The target is a carboxypeptidase regulatory-like domain-containing protein from Amycolatopsis.

Target sequence: MLFALEPADPDIEVLKACGYREPAVARGDERTRSITFEGASRTVVLTVTPTSGGLVRVDGWLTPPAALPVELRTPDGPVATSSDERGRFAFDQVGRGTVQLVVRDNGTTLTPSIVV

Starting antibody Fv, numbered sequentially along each chain: VH: EVQLQQSGPELVKPGASVKISCKASGYDFTMYIMNWVKQSPEKSLEWIGEMLPIASYVTYNQNFKAKATLTVDQSSSTAYMQLKSLTSEDSAVYYCARSAFGGRGYYYDAFDVWGTGTTVTVSS VL: DIQMTQSPASLSASVGATVTITCRTSENIKDKLAWYQQRQGKSPQLLVYAASNLADGVPSRFSGSGSGTQYSLKINSLQSEDVARYYCQHVYSVPTTFGGGTQLEIK

Modelled complex:
């Protein structure tokens, strides 16, 4: 379920999920999966890596590269960071559940919601 | 072990095109960034561009945007670089090199594995 | 583009010596610097990442240091197998760029 279903803001771009990868072997402790999101001007790749304590780490690659404010909406509330000059960002210790990425660059770019 | 095996040397005429391959093994090809680097006869290194294979997005060095085209074939774990409109200035050794992002690798942003190199010679 | 000024361009030292290669950057790269060794006829190999961390399998006689706009690679107890060309690289922004390289020889 998307966190921001009804924005009327003309400066909002919603990316489309276009790629998903999960390792075929289900029993590993380090089961990183990735989801790719594309839009007219941007591609975002997220990876989700399980960590101890039942949490996950979410890493991202924002293309074209830019240092931008990035927010992850989670069931426990939003968490904010920034991408670096190569478009890379990370969120440590994210609770499992439905999340949505928000990227701010003069306008707003959203992913669809994903389950982590 | 992680390996990047590149295609063999190319001797070509000015104006032609060449396509260099870089076959990856020993790791998840789609989850690492693939880079391309030119090494001139004077031994200078220039970054050409990068691509994350699962996203198919390419970031080019502006100096190479008109010269190089980076592609991948995920099913064969192979990256390609096509160089077009070759001149003697394009004679060089070309390397593929991988880098990690996020939790997949421990050499964050650095090029931790380099390909075997492909020598391109453009005869006048 | 960030300019990478590497010095010296070449150097020669005896086995057992300590040598230092420097890399100056035109702007602060926040320790996003790597060092590579390229032996003659071979591909480059990663020595140091994030300015000061040794890559796996690299002998402890190599070390990286520095911050901001000035970084160094130090080789203690120089060995004959250290004959190579050395490069610094920033991985801070696009485009990533390399230093001009340093050719190390043994007397």
């Amino acid at each position: 379920m998307l966190f921001a279903l009804e924005p009327a803001d003309p400066d909002i771009e919603v990316l489309k999920a276009c790629g998903y990868r999960e390792p075929a072997v289900a029993r590993g402790d380090e089961r990183t999966r990735s989801i790719t999101f594309e839009g007219a001007s941007r591609t975002v790749v997220l990876t989700v890596t399980p960590t101890s304590g039942g949490l996950v780490r979410v890493d991202g690659w924002l293309t074209p590269p830019a240092a931008l404010p990035v927010e992850l909406r989670t069931p426990d509330g939003p968490v904010a960071t920034s991408s670096d000059e190569r478009g890379r960002f990370a969120f440590d210790q994210v609770g499992r559940g439905t999340v949505q990425l928000v990227v701010r660059d003069n306008g707003t770019t959203l992913t669809p919601s994903i389950v982590v | 072990e992680v390996q990047l095996q590149q295609s063999g040397p190319e001797l070509v005429k000015p104006g032609a095109s060449v396509k260099i391959s870089c076959k990856a093994s020993g790791y998840d090809f789609t989850m690492y960034i693939m880079n391309w680097v030119k090494q001139s006869p004077e031994k200078s290194l220039e970054w050409i561009g990068e691509m994350l294979p699962i996203a198919s997005y390419v970031t080019y060095n502006q100096n190479f945007k008109a010269k190089a085209t980076l592609t991948v074939d995920q099913s064969s774990s192979t990256a390609y670089m096509q160089l077009k409109s070759l001149t003697s200035e394009d004679s060089a050794v070309y390397y593929c090199a991988r880098s990690a992002f996020g939790g997949r690798g421990y050499y964050y942003d650095a090029f931790d594995v380099w390909g075997t190199g492909t020598t391109v010679t453009v005869s006048s | 583009d960030i300019q990478m000024t590497q010095s010296p361009a070449s150097l020669s030292a005896s086995v057992g010596a300590t040598v230092t290669i420097t890399c100056r950057t035109s702007e602060n790269i926040k320790d996003k610097l790597a060092w590579y060794q390229q032996r003659q006829g071979k591909s480059p190999q990663l020595l140091v990442y994030a300015a000061s961390n040794l890559a796996d399998g690299v002998p402890s006689r190599f070390s990286g240091s520095g911050s901001g706009t000035q970084y160094s690679l130090k080789i203690n107890s120089l060995q004959s197998e250290d004959v190579a060309r050395y490069y610094c690289q920033h991985v801070y922004s696009v485009p990533t760029t390399f230093g001009g390289g340093t050719q190390l020889e043994i007397k």

Every structure and outcome here comes from prediction rather than measurement.

## Candidate 1: H:M31E

It seems that H:M31E, placed in the starting antibody, favors predicted binding. (H: and L: mark the heavy and light chains; unprefixed residues are the target's.) In CDR-H1, methionine rests against R21, whereas glutamate only grazes T32. The pose shifts, bringing H:I54 onto T32 and R33 and breaking the H:D28 salt bridge to R21, so the gain may come from repositioning. This becomes the parent sequence, the best design so far and the base for further replacements.

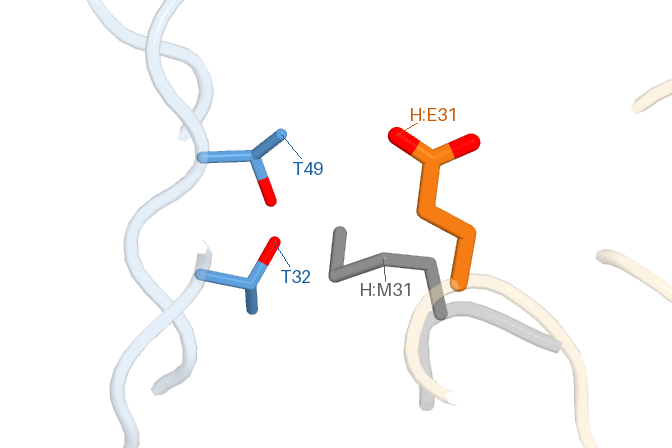
H:M31E near T32 and T49, with the old side chain gray, the new one orange and target residues blue. Here and below, any dashes link polar atoms that lie close in one sampled model; the text counts only contacts that most of the models share.

## Candidate 2: H:D109N

When H:D109N is modeled, the complex is strongly destabilized. The CDR-H3 aspartate forms a salt bridge with R88, despite sitting near the like-charged D84. Neutral asparagine yields no reliable pose, suggesting that the attraction outweighs the repulsion.

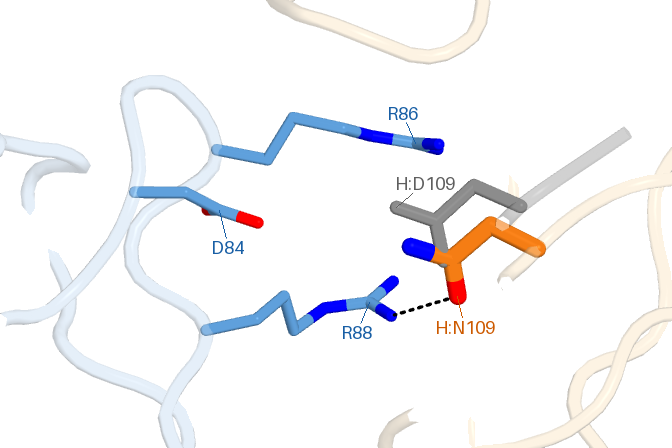
H:D109N beside D84, R86 and R88.

## Candidate 3: H:A55T

Next is H:A55T, and the predicted call is much weaker binding. This CDR-H2 alanine skims R21, S34 and V45. Threonine settles against T36 in a shifted pose that pulls H:I54 off T32 and R33, so a branched side chain may not fit the earlier arrangement.

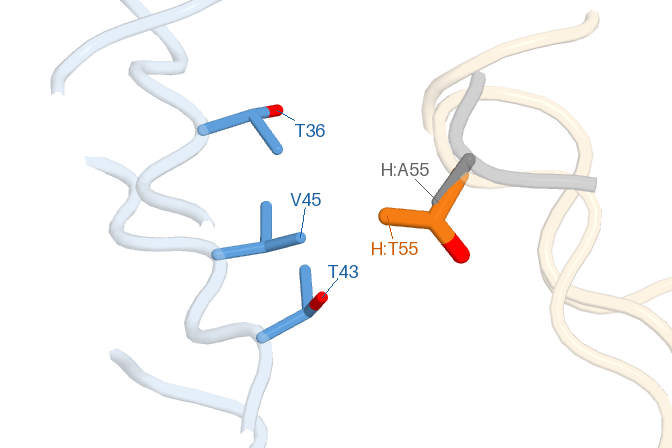
H:A55T with T36, T43 and V45.

## Candidate 4: H:L52A and H:G102D

In the parent sequence, H:L52A with H:G102D seems highly unfavorable to predicted binding. No dependable pose emerges. Alanine trims a CDR-H2 leucine that leans on W61, while aspartate adds negative charge where the CDR-H3 glycine brushes D59. Either could be responsible.

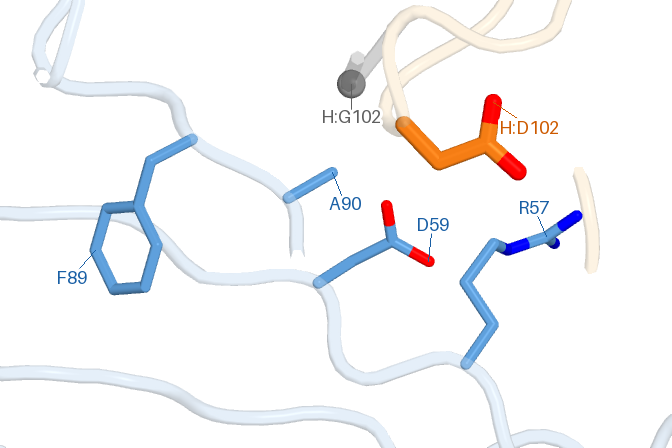
H:G102D overlaid on the parent pose near R57, D59, F89 and A90.

## Candidate 5: H:I54L and L:V91F

Modeling H:I54L with L:V91F leaves the complex about as stable as before. In CDR-H2, leucine keeps S34 but trades P23, T32 and R33 for R21. In CDR-L3, valine and phenylalanine alike only graze R86. New packing by H:L52 and H:F101 may offset losing the H:D109 salt bridge to R88 and the L:Y92 hydrogen bond to E85. The parent sequence stays.

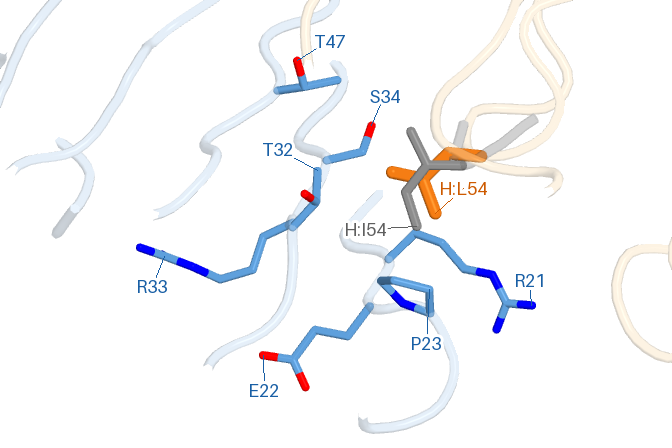
H:I54L among R21, P23, T32, R33 and S34.

## Candidate 6: H:T30L and H:F101P

For H:T30L with H:F101P, the prediction is sharply reduced binding. Leucine reaches P23 where threonine had no lasting partner. In CDR-H3, proline retains phenylalanine's contact with W61 but loses R88. Removing the aromatic face or constraining the loop could explain the drop, though neither replacement is tested alone.

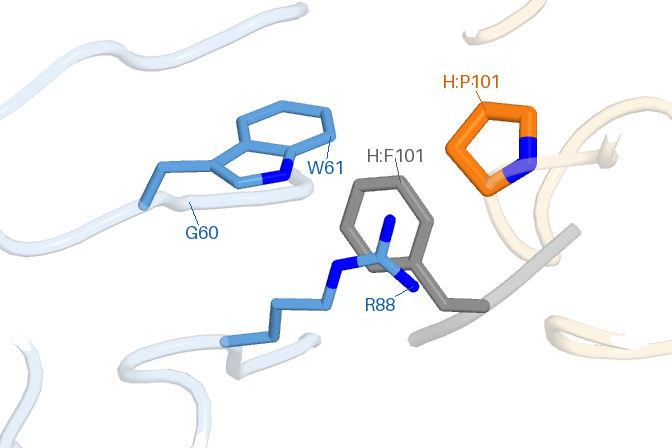
H:F101P beside G60, W61 and R88.

## Candidate 7: H:L52I and H:F101L

H:L52I with H:F101L appears very unfavorable to predicted binding. Both original residues lie against W61, and H:F101 also meets R88. The replacements remain hydrophobic yet give no trustworthy pose, hinting that shape or aromatic character matters around the tryptophan.

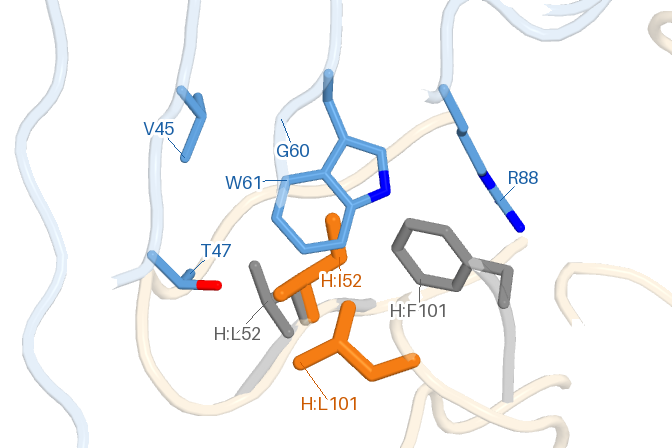
H:L52I and H:F101L overlaid on the parent pose near V45, T47, W61 and R88.

## Candidate 8: H:F101L and H:R104Y

When H:F101L is modeled with H:R104Y, the complex is greatly destabilized. The antibody cannot be placed with confidence. Since H:R104 in CDR-H3 has no stable target contact, suspicion falls on losing the H:F101 ring from W61 and R88, although the new tyrosine may contribute.

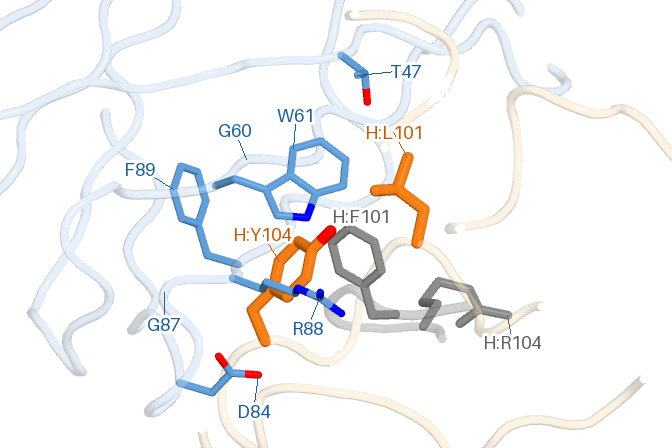
H:F101L and H:R104Y overlaid on the parent pose near T47, W61, D84 and R88.

## Candidate 9: H:R104S and L:V94I

The predicted call on H:R104S with L:V94I is reduced binding. Neither arginine nor serine holds on to the target. The CDR-L3 valine sits against R86, while the larger isoleucine merely brushes R86 and P65, which may reflect a poorer fit.

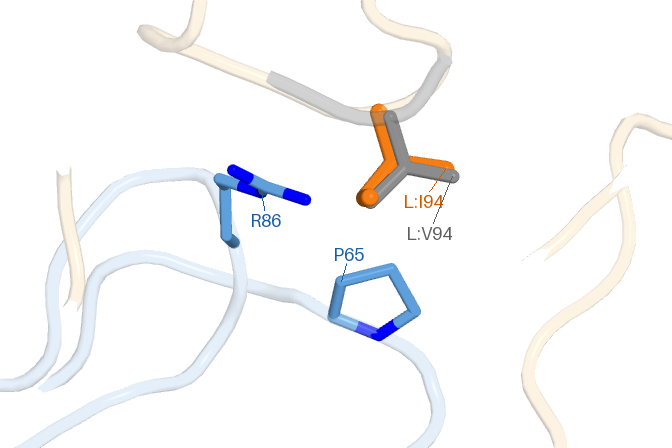
L:V94I with P65 and R86.

## Candidate 10: H:G103Y and H:R104K

It seems that H:G103Y with H:R104K is unfavorable to predicted binding. Neither original residue engages the target steadily, nor does lysine. Tyrosine adds packing against T51 and R57 and a backbone hydrogen bond to D59, while H:I54 loses R33. These contacts do not readily explain the decline; the loop may need glycine's flexibility.

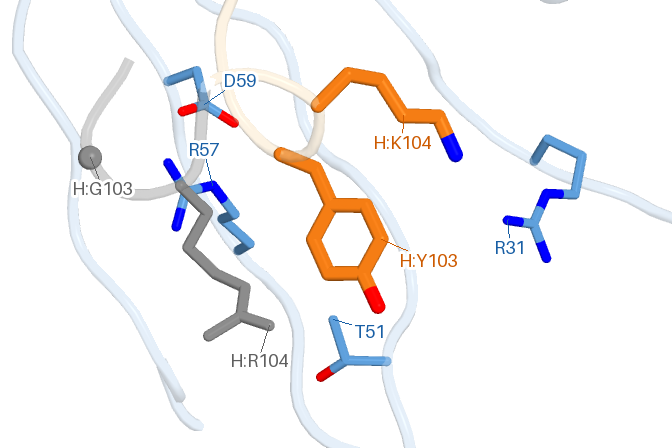
H:G103Y and H:R104K with R31, T51, R57 and D59.

## Candidate 11: H:I33T and H:F101Y

With H:I33T and H:F101Y modeled, the complex is stabilized. In CDR-H1, threonine gives up isoleucine's contact with W61. Tyrosine stays on W61 and exchanges R88 for T47 and D59. A ring with a polar tip plausibly suits those neighbors, but the credit cannot be divided. Both replacements join the parent sequence.

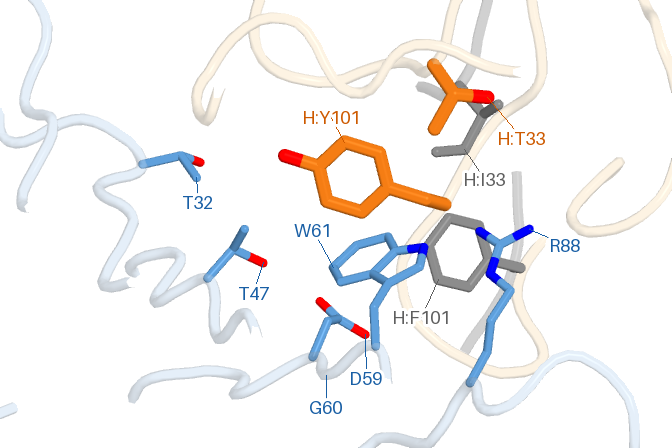
H:I33T and H:F101Y around T47, D59, W61 and R88.

## Candidate 12: H:T30D and H:Y57H

Next come H:T30D and H:Y57H, together predicted to enhance binding. Threonine only skims P23; aspartate rests on it and forms a salt bridge with R21, which framework residue H:Q74 now also touches. In CDR-H2, histidine preserves tyrosine's V45 packing and T63 hydrogen bond but leaves W61. The new charge pair is a likely, though unproven, source of the gain. Both replacements carry forward.

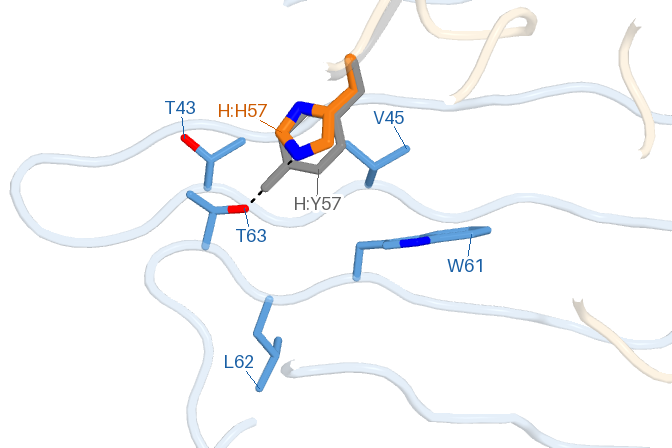
H:Y57H beside V45, W61 and T63.

## Candidate 13: H:D28Y and H:Y101R

Placed in the updated parent sequence, H:D28Y and H:Y101R seem unfavorable to predicted binding. The CDR-H1 tyrosine gains packing and a hydrogen bond with R31, where aspartate had no steady partner. Arginine, however, abandons T47, D59 and W61 and scarcely reaches T49, while H:I54 loses its backbone hydrogen bond to S34. Those losses probably dominate.

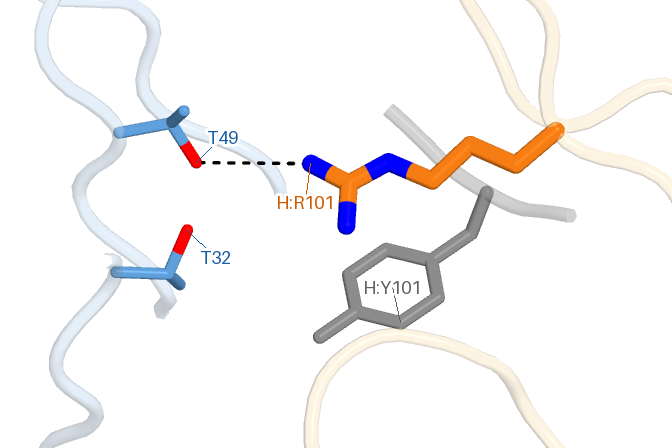
H:Y101R with T32 and T49.

## Candidate 14: H:D109N

When H:D109N is modeled in this newer parent sequence, the complex is destabilized, though less severely than in candidate 2. Neither side chain now contacts the target consistently, so the R88 salt bridge cannot be the whole story. L:K32 in CDR-L1 loses its salt bridge to D84, suggesting that the aspartate helps indirectly.

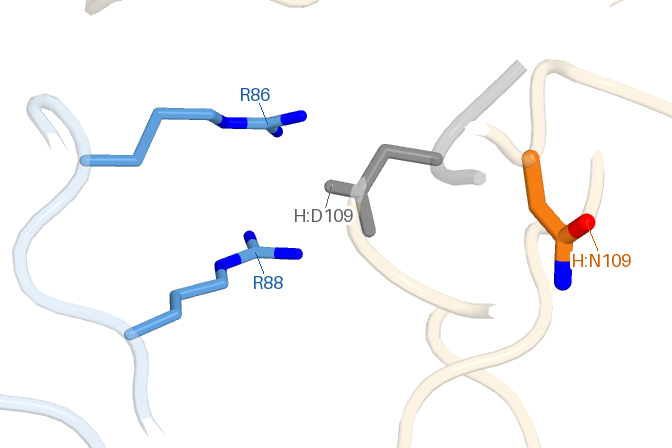
H:D109N near R86 and R88.

## Candidate 15: H:T33N and H:D109A

For H:T33N with H:D109A, the predicted call is weaker binding. Asparagine grazes W61 as threonine does, and also brushes R88. Alanine picks up only faint contact with R86 and R88. The link between L:K32 and D84 disappears again, consistent with a supporting role for H:D109.

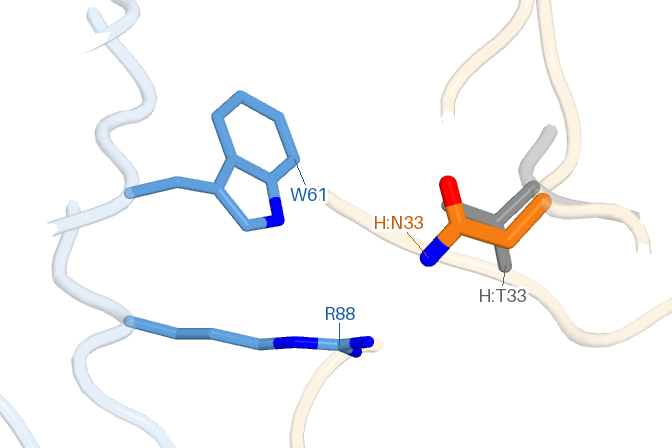
H:T33N beside W61 and R88.

## Candidate 16: H:E50N and H:I54F

H:E50N with H:I54F seems strongly unfavorable to predicted binding. No convincing pose remains. Asparagine removes the CDR-H2 charge that pairs with R86, and phenylalanine may be too bulky for isoleucine's seat among P23, T32, R33 and S34. Their effects cannot be separated.

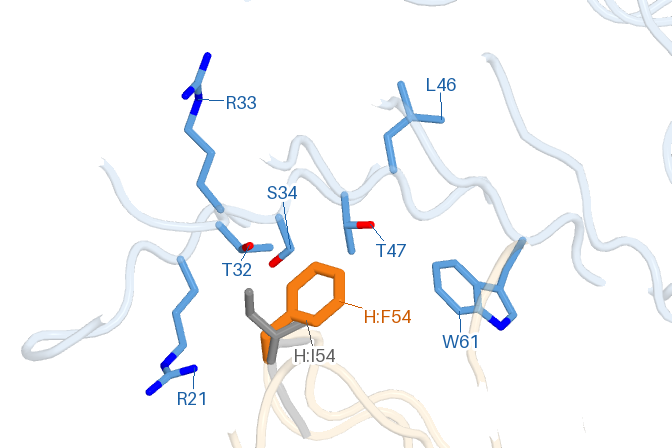
H:I54F overlaid on the parent pose near R21, T32, R33 and S34.

## What this target wants

The best design is candidate 12, predicted to bind far better than the start. It carries H:T30D, H:M31E, H:I33T, H:Y57H and H:F101Y.

Final sequence: VH: EVQLQQSGPELVKPGASVKISCKASGYDFDEYTMNWVKQSPEKSLEWIGEMLPIASHVTYNQNFKAKATLTVDQSSSTAYMQLKSLTSEDSAVYYCARSAYGGRGYYYDAFDVWGTGTTVTVSS VL: DIQMTQSPASLSASVGATVTITCRTSENIKDKLAWYQQRQGKSPQLLVYAASNLADGVPSRFSGSGSGTQYSLKINSLQSEDVARYYCQHVYSVPTTFGGGTQLEIK

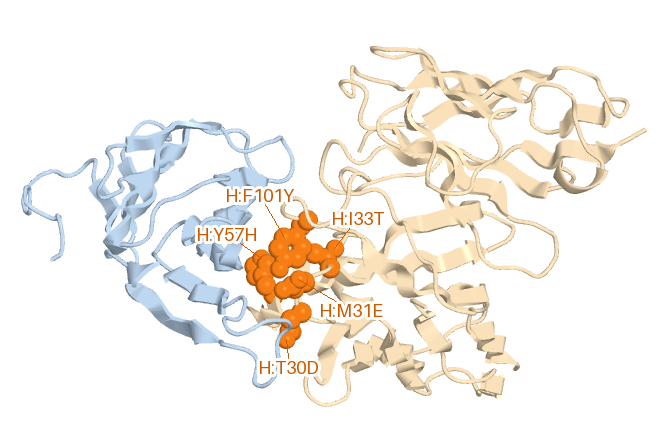
The final complex, with the target pale blue, the binder pale orange and the replaced side chains as orange spheres.

The predictions favor close packing on the target's strands: leucine at H:52 against W61, and an aromatic ring at H:101, where tyrosine spans T47, D59 and W61. They favor an aliphatic residue at H:54 near S34, and a ring at H:57 that can rest on V45 while hydrogen bonding to T63.

Around that center, they favor complementary charges, with H:D30 facing R21, H:E50 facing R86 and L:K32 facing D84. H:E31 hydrogen bonds to T32, while L:Y92 covers E85 and L:V94 meets P65 and R86. H:D109 is worth keeping even without a steady contact.

The predictions argue against neutralizing H:D109 or enlarging H:A55 to threonine. With less certainty, because these replacements come in pairs, they also discourage nonaromatic residues at H:101, reshaping H:L52, removing the H:E50 charge and replacing the CDR-H3 glycines.